Student: The target is a cytochrome c domain-containing protein from Bacillaceae: MKKMLLALGVIVTLTACGGGDEAAPAPEETAPAEDVATEEATGDFDATAARAVYESSCIGCHGGNLQGGGGPALAGQDHTPEQVLNVIQNGQGTMPAINIPAEDAENLAKWISAQ

The starting binder is a nanobody: QVQLVESGGGLVQAGGSLRLSCAVSGRTFSINAVGWFRQAPGKEREFVAGIRWLLGRPYVADSAKGRFTISRDNAKNSVYLQMDSLKPEDTALYYCAARTKFSRADTLYEEDVDYWGQGTQVTVSS

The two are predicted to dock like this:
Amino acid sequence: MKKMLLALGVIVTLTACGGGDEAAPAPEETAPAEDVATEEATGDFDATAARAVYESSCIGCHGGNLQGGGGPALAGQDHTPEQVLNVIQNGQGTMPAINIPAEDAENLAKWISAQ
Amino acid sequence: QVQLVESGGGLVQAGGSLRLSCAVSGRTFSINAVGWFRQAPGKEREFVAGIRWLLGRPYVADSAKGRFTISRDNAKNSVYLQMDSLKPEDTALYYCAARTKFSRADTLYEEDVDYWGQGTQVTVSS
């Protein structure tokens, strides 16, 4: 069938975490992150959009709950949105710059900082 | 909450310049973009220029492009609108505005603005 062609996709799937590429994001693995949308108490960002970007670009290194893995934990840290945005756009150490639209990086930085 | 306080308005001759300032205070980390709107007598309020808070990316409406420049001073949490080559039709009440909700647009739409300043009058005499 197309299994051999799909093996091709495995090669490009992971955001680098100091070198290794892994695990393609499954299609829509979410059974409804049924978020009641952004709440005012959690900050002024689109959490659904941020999570989608996180899952496609960050989850392989930082874990499904931002607990860390190949990269450091992101939840429960004192990082400001400015600090996080800088790392997303410019990289830091073995973490490469993440190639996503600047507006999405901005939103993601706010969401990560609130975790 | 976010508070916006405008200053720098006044009377100026056509061809002159003015710099408006917007002092931003409160929960500034929640801000997505800050910008300026203006309302001339008898007209609808219109977007003039905006700047994304974290990215620092400016955008100027076509009606003001080439004459107005928007910038931000991070240390002072202030946004400036430099207005050059002023014309009588630039006469208006100028409002600082802040959008806090996520948007990909550089233009601020009035329905997306969460906080407004009180306005500062700019009058350009012929």
């Amino acid at each position: 069938m197309k299994k051999m062609l799909l093996a091709l996709g495995v090669i490009v799937t992971l955001t680098a975490c100091g070198g290794g590429d892994e695990a393609a994001p499954a299609p829509e693995e979410t059974a409804p992150a049924e978020d009641v949308a952004t709440e005012e108490a959690t900050g002024d960002f689109d959490a659904t959009a941020a999570r989608a970007v996180y899952e496609s670009s960050c989850i392989g290194c930082h874990g499904g709950n931002l607990q860390g893995g190949g990269g450091p934990a992101l939840a429960g840290q004192d990082h400001t949105p400015e600090q996080v945005l800088n790392v997303i756009q410019n990289g830091q150490g073995t973490m490469p710059a993440i190639n996503i639209p600047a507006e999405d990086a901005e939103n993601l930085a706010k969401w990560i900082s609130a975790q | 909450q976010v508070q916006l306080v405008e200053s720098g308005g006044g009377l100026v001759q056509a061809g002159g310049s003015l710099r408006l300032s917007c002092a931003v205070s409160g929960r500034t980390f929640s801000i997505n973009a800050v910008g300026w709107f203006r309302q001339a007598p008898g007209k609808e309020r219109e977007f003039v220029a905006g700047i994304r808070w974290l990215l620092g990316r400016p955008y100027v409406a076509d009606s003001a492009k080439g004459r107005f420049t928007i910038s931000r001073d991070n240390a002072k949490n202030s946004v400036y609108l430099q207005m050059d080559s002023l014309k009588p039709e630039d006469t208006a009440l100028y409002y600082c505005a802040a959008r806090t909700k996520f948007s990909r647009a550089d233009t601020l739409y009035e329905e997306d603005v969460d906080y407004w300043g009180q306005g500062t009058q700019v009058t350009v005499s012929s």

Where do they meet?

Tutor: All structures and outcomes here are computed predictions, with no assay behind them. Numbering runs sequentially along each chain, without an antibody scheme. The site is largely acidic, spanning the target's helical residues around P81 to L85 and A102 to K110, and a loop containing F45 and D46.

Student: Does L54Q, in the binder's CDR2, bind better or worse than the starting design?

Tutor: Far worse, by prediction. L54 rests against target P81, E82, L85, E106 and K110, whereas the glutamine candidate has no reliable pose. A polar amide probably suits the proline and leucine there poorly. The starting design stays the parent, meaning the best so far.

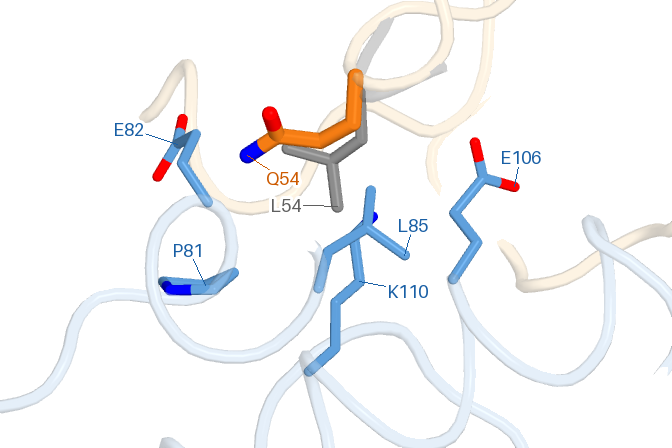
L54Q near target P81, L85 and K110, with the old side chain gray, the new one orange and target residues blue. Each close-up shows one of several predicted models, with close polar atoms joined by dashes; the text counts only contacts that most of the models share.

Student: How would you rate L55K with R57T, both in CDR2?

Tutor: Most likely very harmful. L55 touches target L85, A102 and E106, and R57 forms a salt bridge with target E103. The candidate loses a hydrophobic side chain and that charge partner, and cannot be placed confidently. Either substitution could be responsible.

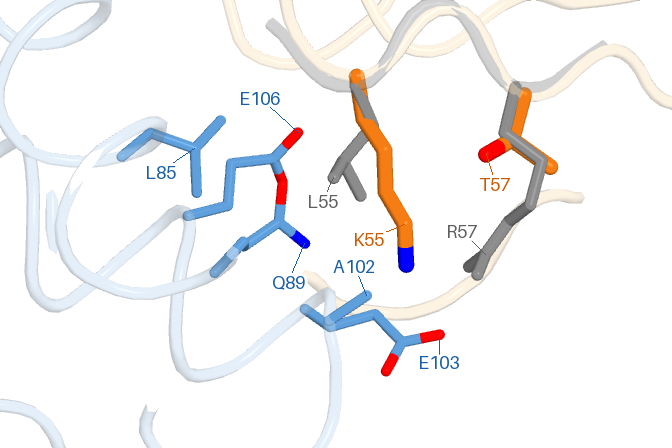
L55K and R57T overlaid on the parent's pose, near target L85, A102, E103 and E106.

Student: Does R104S, in CDR3, improve recognition?

Tutor: No, predicted recognition worsens. Binder R104 lies against target E103 and pairs with target D104. Serine is presumably too short and lacks the charge to replace it, and the pose becomes uncertain.

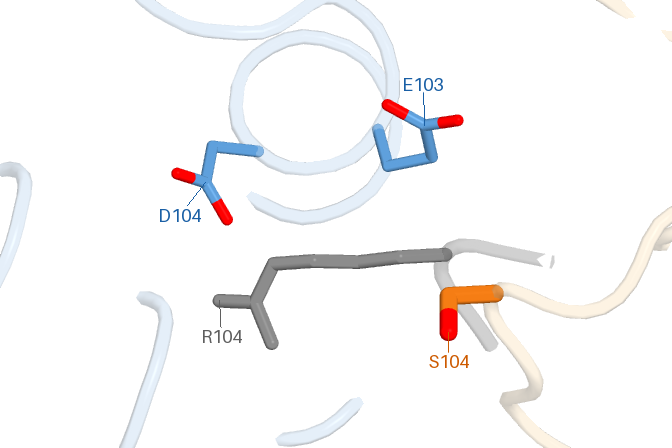
R104S beside target E103 and D104.

Student: Is R52K, in CDR2, enhancing, neutral or detrimental for affinity?

Tutor: Detrimental, as modelled. R52 contacts target E103 and forms a salt bridge with E106; with lysine, no dependable pose emerges. The charge is kept, so arginine's reach or broad guanidinium group may matter.

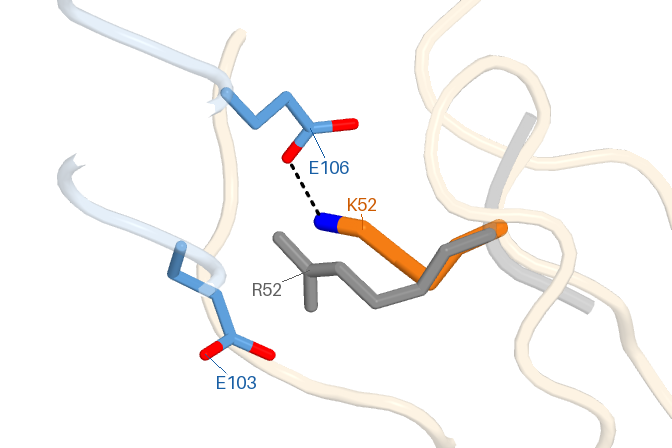
R52K beside target E103 and E106.

Student: Suppose I order R52F. Should I expect better or worse binding?

Tutor: Expect far worse. Phenylalanine cannot make the salt bridge to target E106, and the binder's placement is unresolved. Bulk alone seems no replacement for arginine among these glutamates.

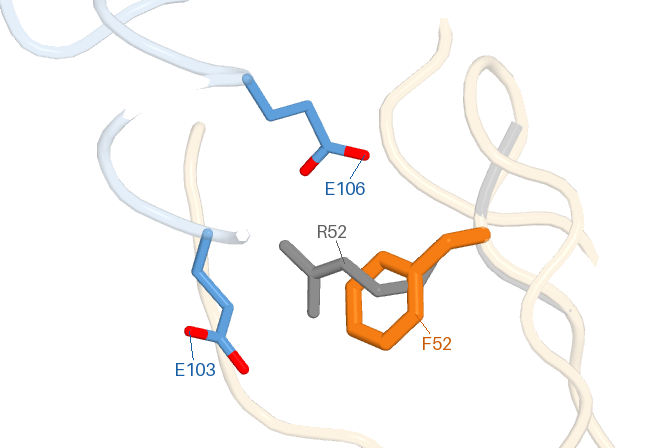
R52F overlaid on the parent's pose, near target E103 and E106.

Student: How does R104D rate?

Tutor: Very harmful, the predictions say. An acid replaces the arginine facing target E103 and D104, leaving no convincing pose. Charge repulsion could explain why this costs more than serine.

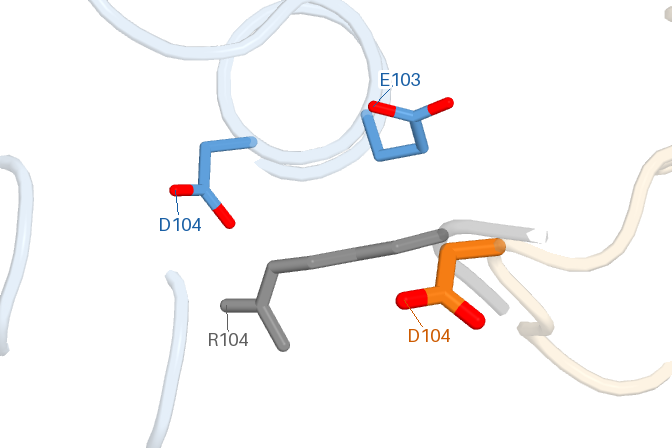
R104D beside target E103 and D104.

Student: Is the target recognized better with L55S?

Tutor: No, computed recognition falls sharply. Besides its packing, L55 has a backbone hydrogen bond to target E106. Serine could keep that in principle, yet yields no trustworthy pose, suggesting that leucine's nonpolar contact with target L85 and A102 matters.

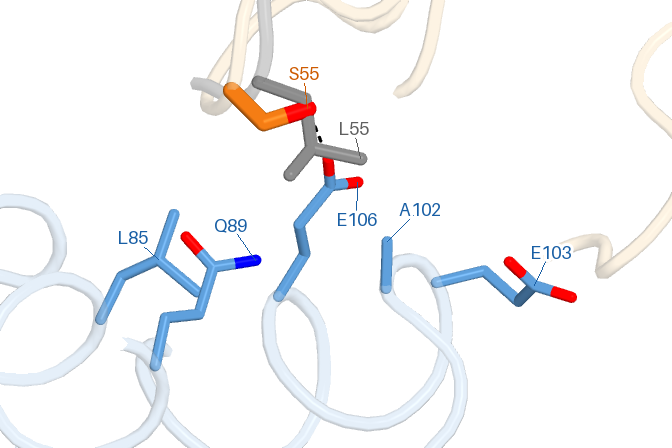
L55S among target L85, A102 and E106.

Student: How would you classify L54K together with F102R, in CDR3?

Tutor: Strongly detrimental to predicted affinity. L54 covers the patch around target P81 and L85, while binder F102 lies against target F45, D46, E103 and N107. With both charged, no clear pose remains. Their effects cannot be separated, but an acidic target apparently does not welcome positive charge everywhere.

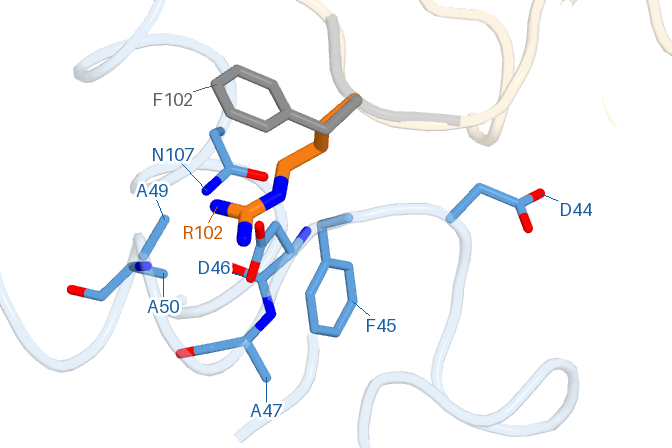
F102R overlaid on the parent's pose, near target F45, D46 and N107.

Student: Is a candidate with G56R, in CDR2, and F102Y better or worse?

Tutor: Better; predicted binding improves. Y102 keeps contact with target F45, D46 and N107, leaves E103, and gains a hydrogen bond between its backbone and that of target G43. Binder R104 adds a salt bridge to target E103, and binder D106 no longer sits near that like charge. Position 56 has no steady target contact before or after. Neither substitution can be credited alone, and both enter the new parent.

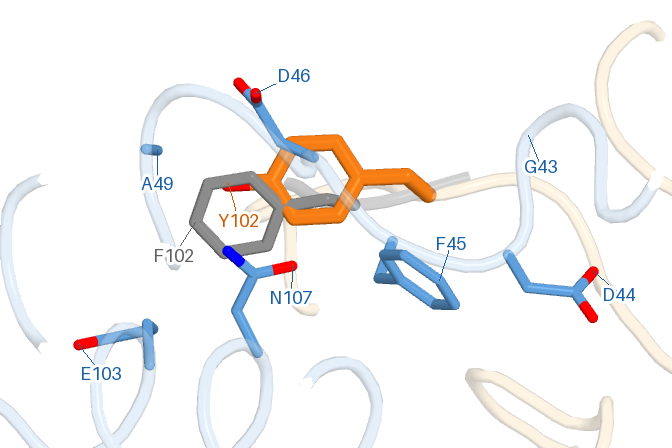
F102Y among target G43, F45, D46 and N107.

Student: What is your rating of L55N?

Tutor: Very harmful, most likely. In this parent L55 touches target A102 and E106, and with asparagine the binder cannot be positioned reliably. Asparagine is close to leucine in size, so polarity is a plausible cause.

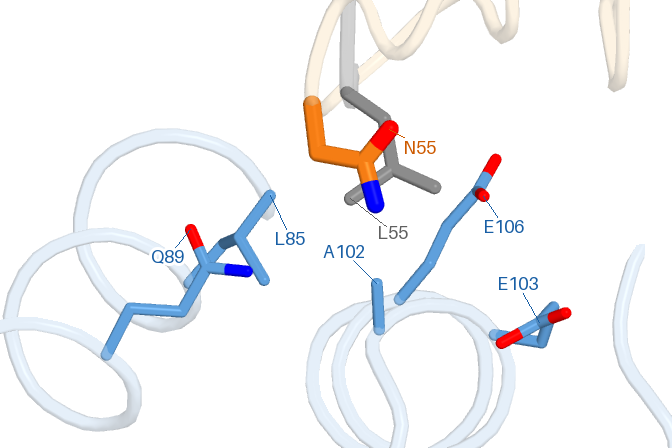
L55N among target L85, A102 and E106.

Student: Does K101E, in CDR3, improve recognition?

Tutor: No, predicted recognition is about the same. K101 only grazes target G43, and glutamate only brushes T42 and G43, which may be why reversing the charge matters little. The parent keeps K101.

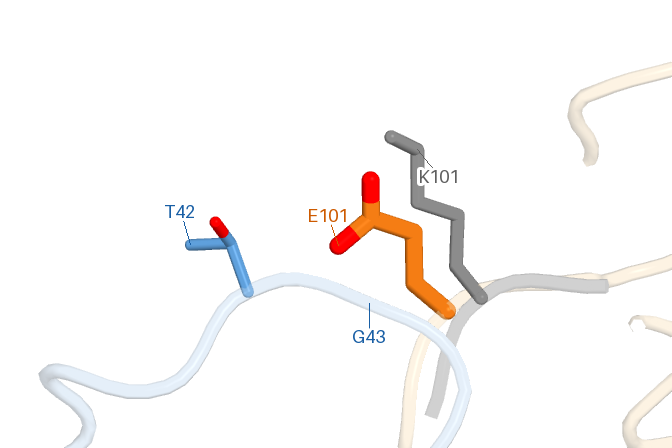
K101E beside target T42 and G43.

Student: Which class does R56Y fall into?

Tutor: Strongly detrimental, as computed. Neither arginine nor tyrosine at this CDR2 position touches the target consistently, so the contacts do not explain the drop.

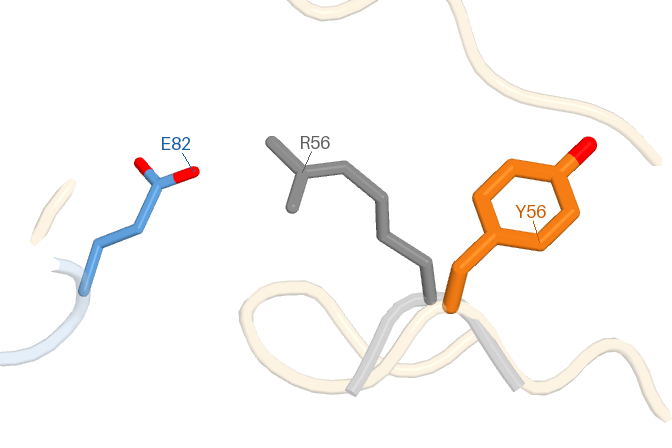
R56Y with target E82.

Student: Would Y102I bind better or worse than the parent?

Tutor: Better, by prediction. Isoleucine sits against target G43, F45 and D46, giving up the backbone hydrogen bond and the N107 contact. Meanwhile CDR1 gains contacts: binder R27 forms a salt bridge with target D44, and binder F29 meets D44 and F45. The smaller side chain may let CDR1 settle against this loop. This candidate becomes the parent.

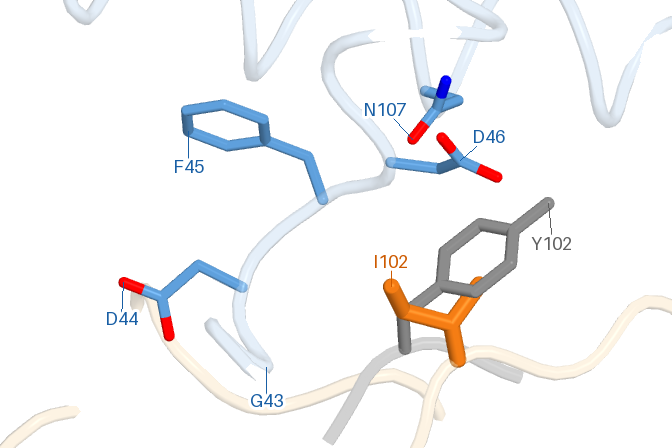
Y102I among target G43, D44, F45 and D46.

Student: How would you rate R27Y?

Tutor: Neutral, most likely. The salt bridge to target D44 gives way to a hydrogen bond and packing with the same residue, apparently an even trade. R27 stays.

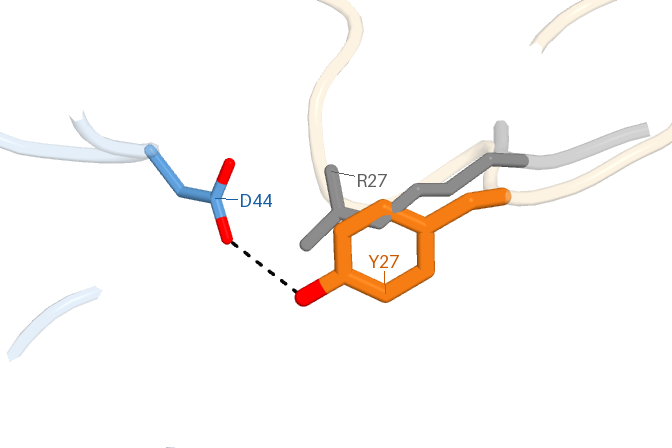
R27Y beside target D44.

Student: Do L55K and R57T improve recognition in this parent?

Tutor: No, modelled recognition again worsens greatly. L55 still contacts target L85, A102 and E106, R57 still pairs with E103, and replacing both leaves no credible pose. The added CDR1 contacts seem unable to compensate.

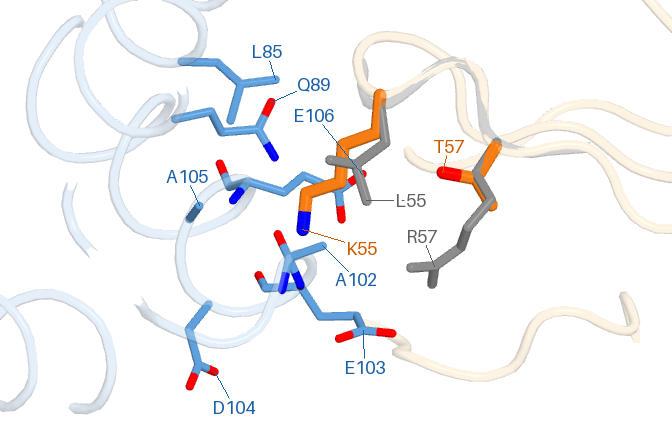
L55K and R57T overlaid on the parent's pose, near target L85, A102, E103 and E106.

Student: How would you classify R57K alone?

Tutor: Strongly detrimental to computed affinity. Lysine retains the salt bridge with target E103, so the contacts offer no explanation. Arginine's hydrogen-bonding geometry may matter.

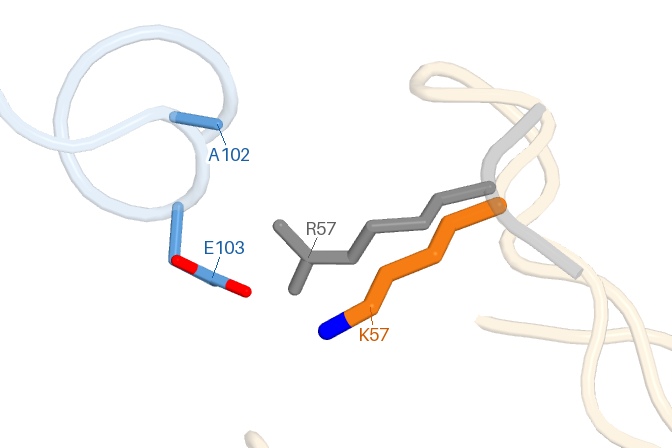
R57K beside target A102 and E103.

Student: If I order F29Y with L55M, is binding better or worse?

Tutor: It is expected to be far worse. Binder F29 nestles against target D44, F45, P81 and K110, with a backbone hydrogen bond to K110, while L55 meets L85, A102 and E106. The candidate has no well-defined pose. The added hydroxyl, methionine's different shape, or both could be at fault.

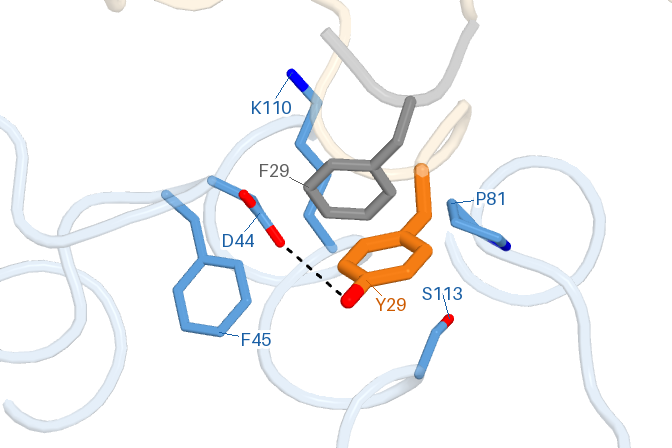
F29Y among target D44, F45, P81 and K110.

Student: How does L54I rate?

Tutor: Very harmful, in the predictions. Leucine contacts target P81, E82, L85, E106 and K110, but isoleucine only skims K110, and the pose shifts. Isoleucine branches closer to the backbone, so this position probably needs leucine's shape as well as its hydrophobicity.

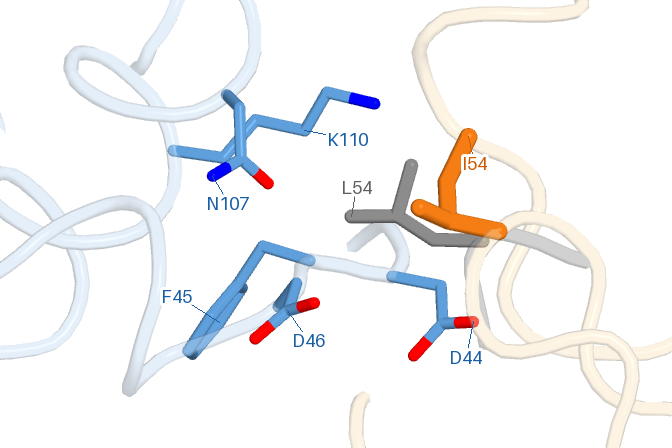
L54I with the parent overlaid on the new pose, near target F45, N107 and K110.

Student: Which design is best overall?

Tutor: The Y102I candidate, which differs from the start by G56R and F102I. Its predicted binding is far better than the start's, with moderate confidence in the modelled interface. Its sequence is: QVQLVESGGGLVQAGGSLRLSCAVSGRTFSINAVGWFRQAPGKEREFVAGIRWLLRRPYVADSAKGRFTISRDNAKNSVYLQMDSLKPEDTALYYCAARTKISRADTLYEEDVDYWGQGTQVTVSS

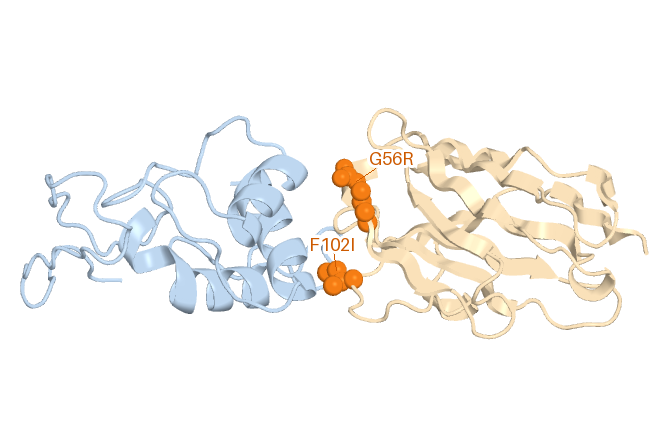
The final complex, with the target pale blue, the binder pale orange and the G56R and F102I side chains as orange spheres.

Student: So what does this target want from a binder?

Tutor: The predictions favor arginines at binder positions 52, 57 and 104, facing the acidic cluster of target E103, D104 and E106, and leucines at 54 and 55 against the surface around target P81, L85 and A102. At the target's loop they favor isoleucine over tyrosine at binder 102, with F29 packed alongside and either arginine or tyrosine at 27 engaging target D44. They also prefer arginine to tyrosine at 56, for unclear reasons, while 101 accepts either charge.

They argue against polar replacements for the leucines and an acid at binder 104. Even conservative substitutions deserve caution: lysine at 52 or 57 and isoleucine at 54 all weaken predicted binding.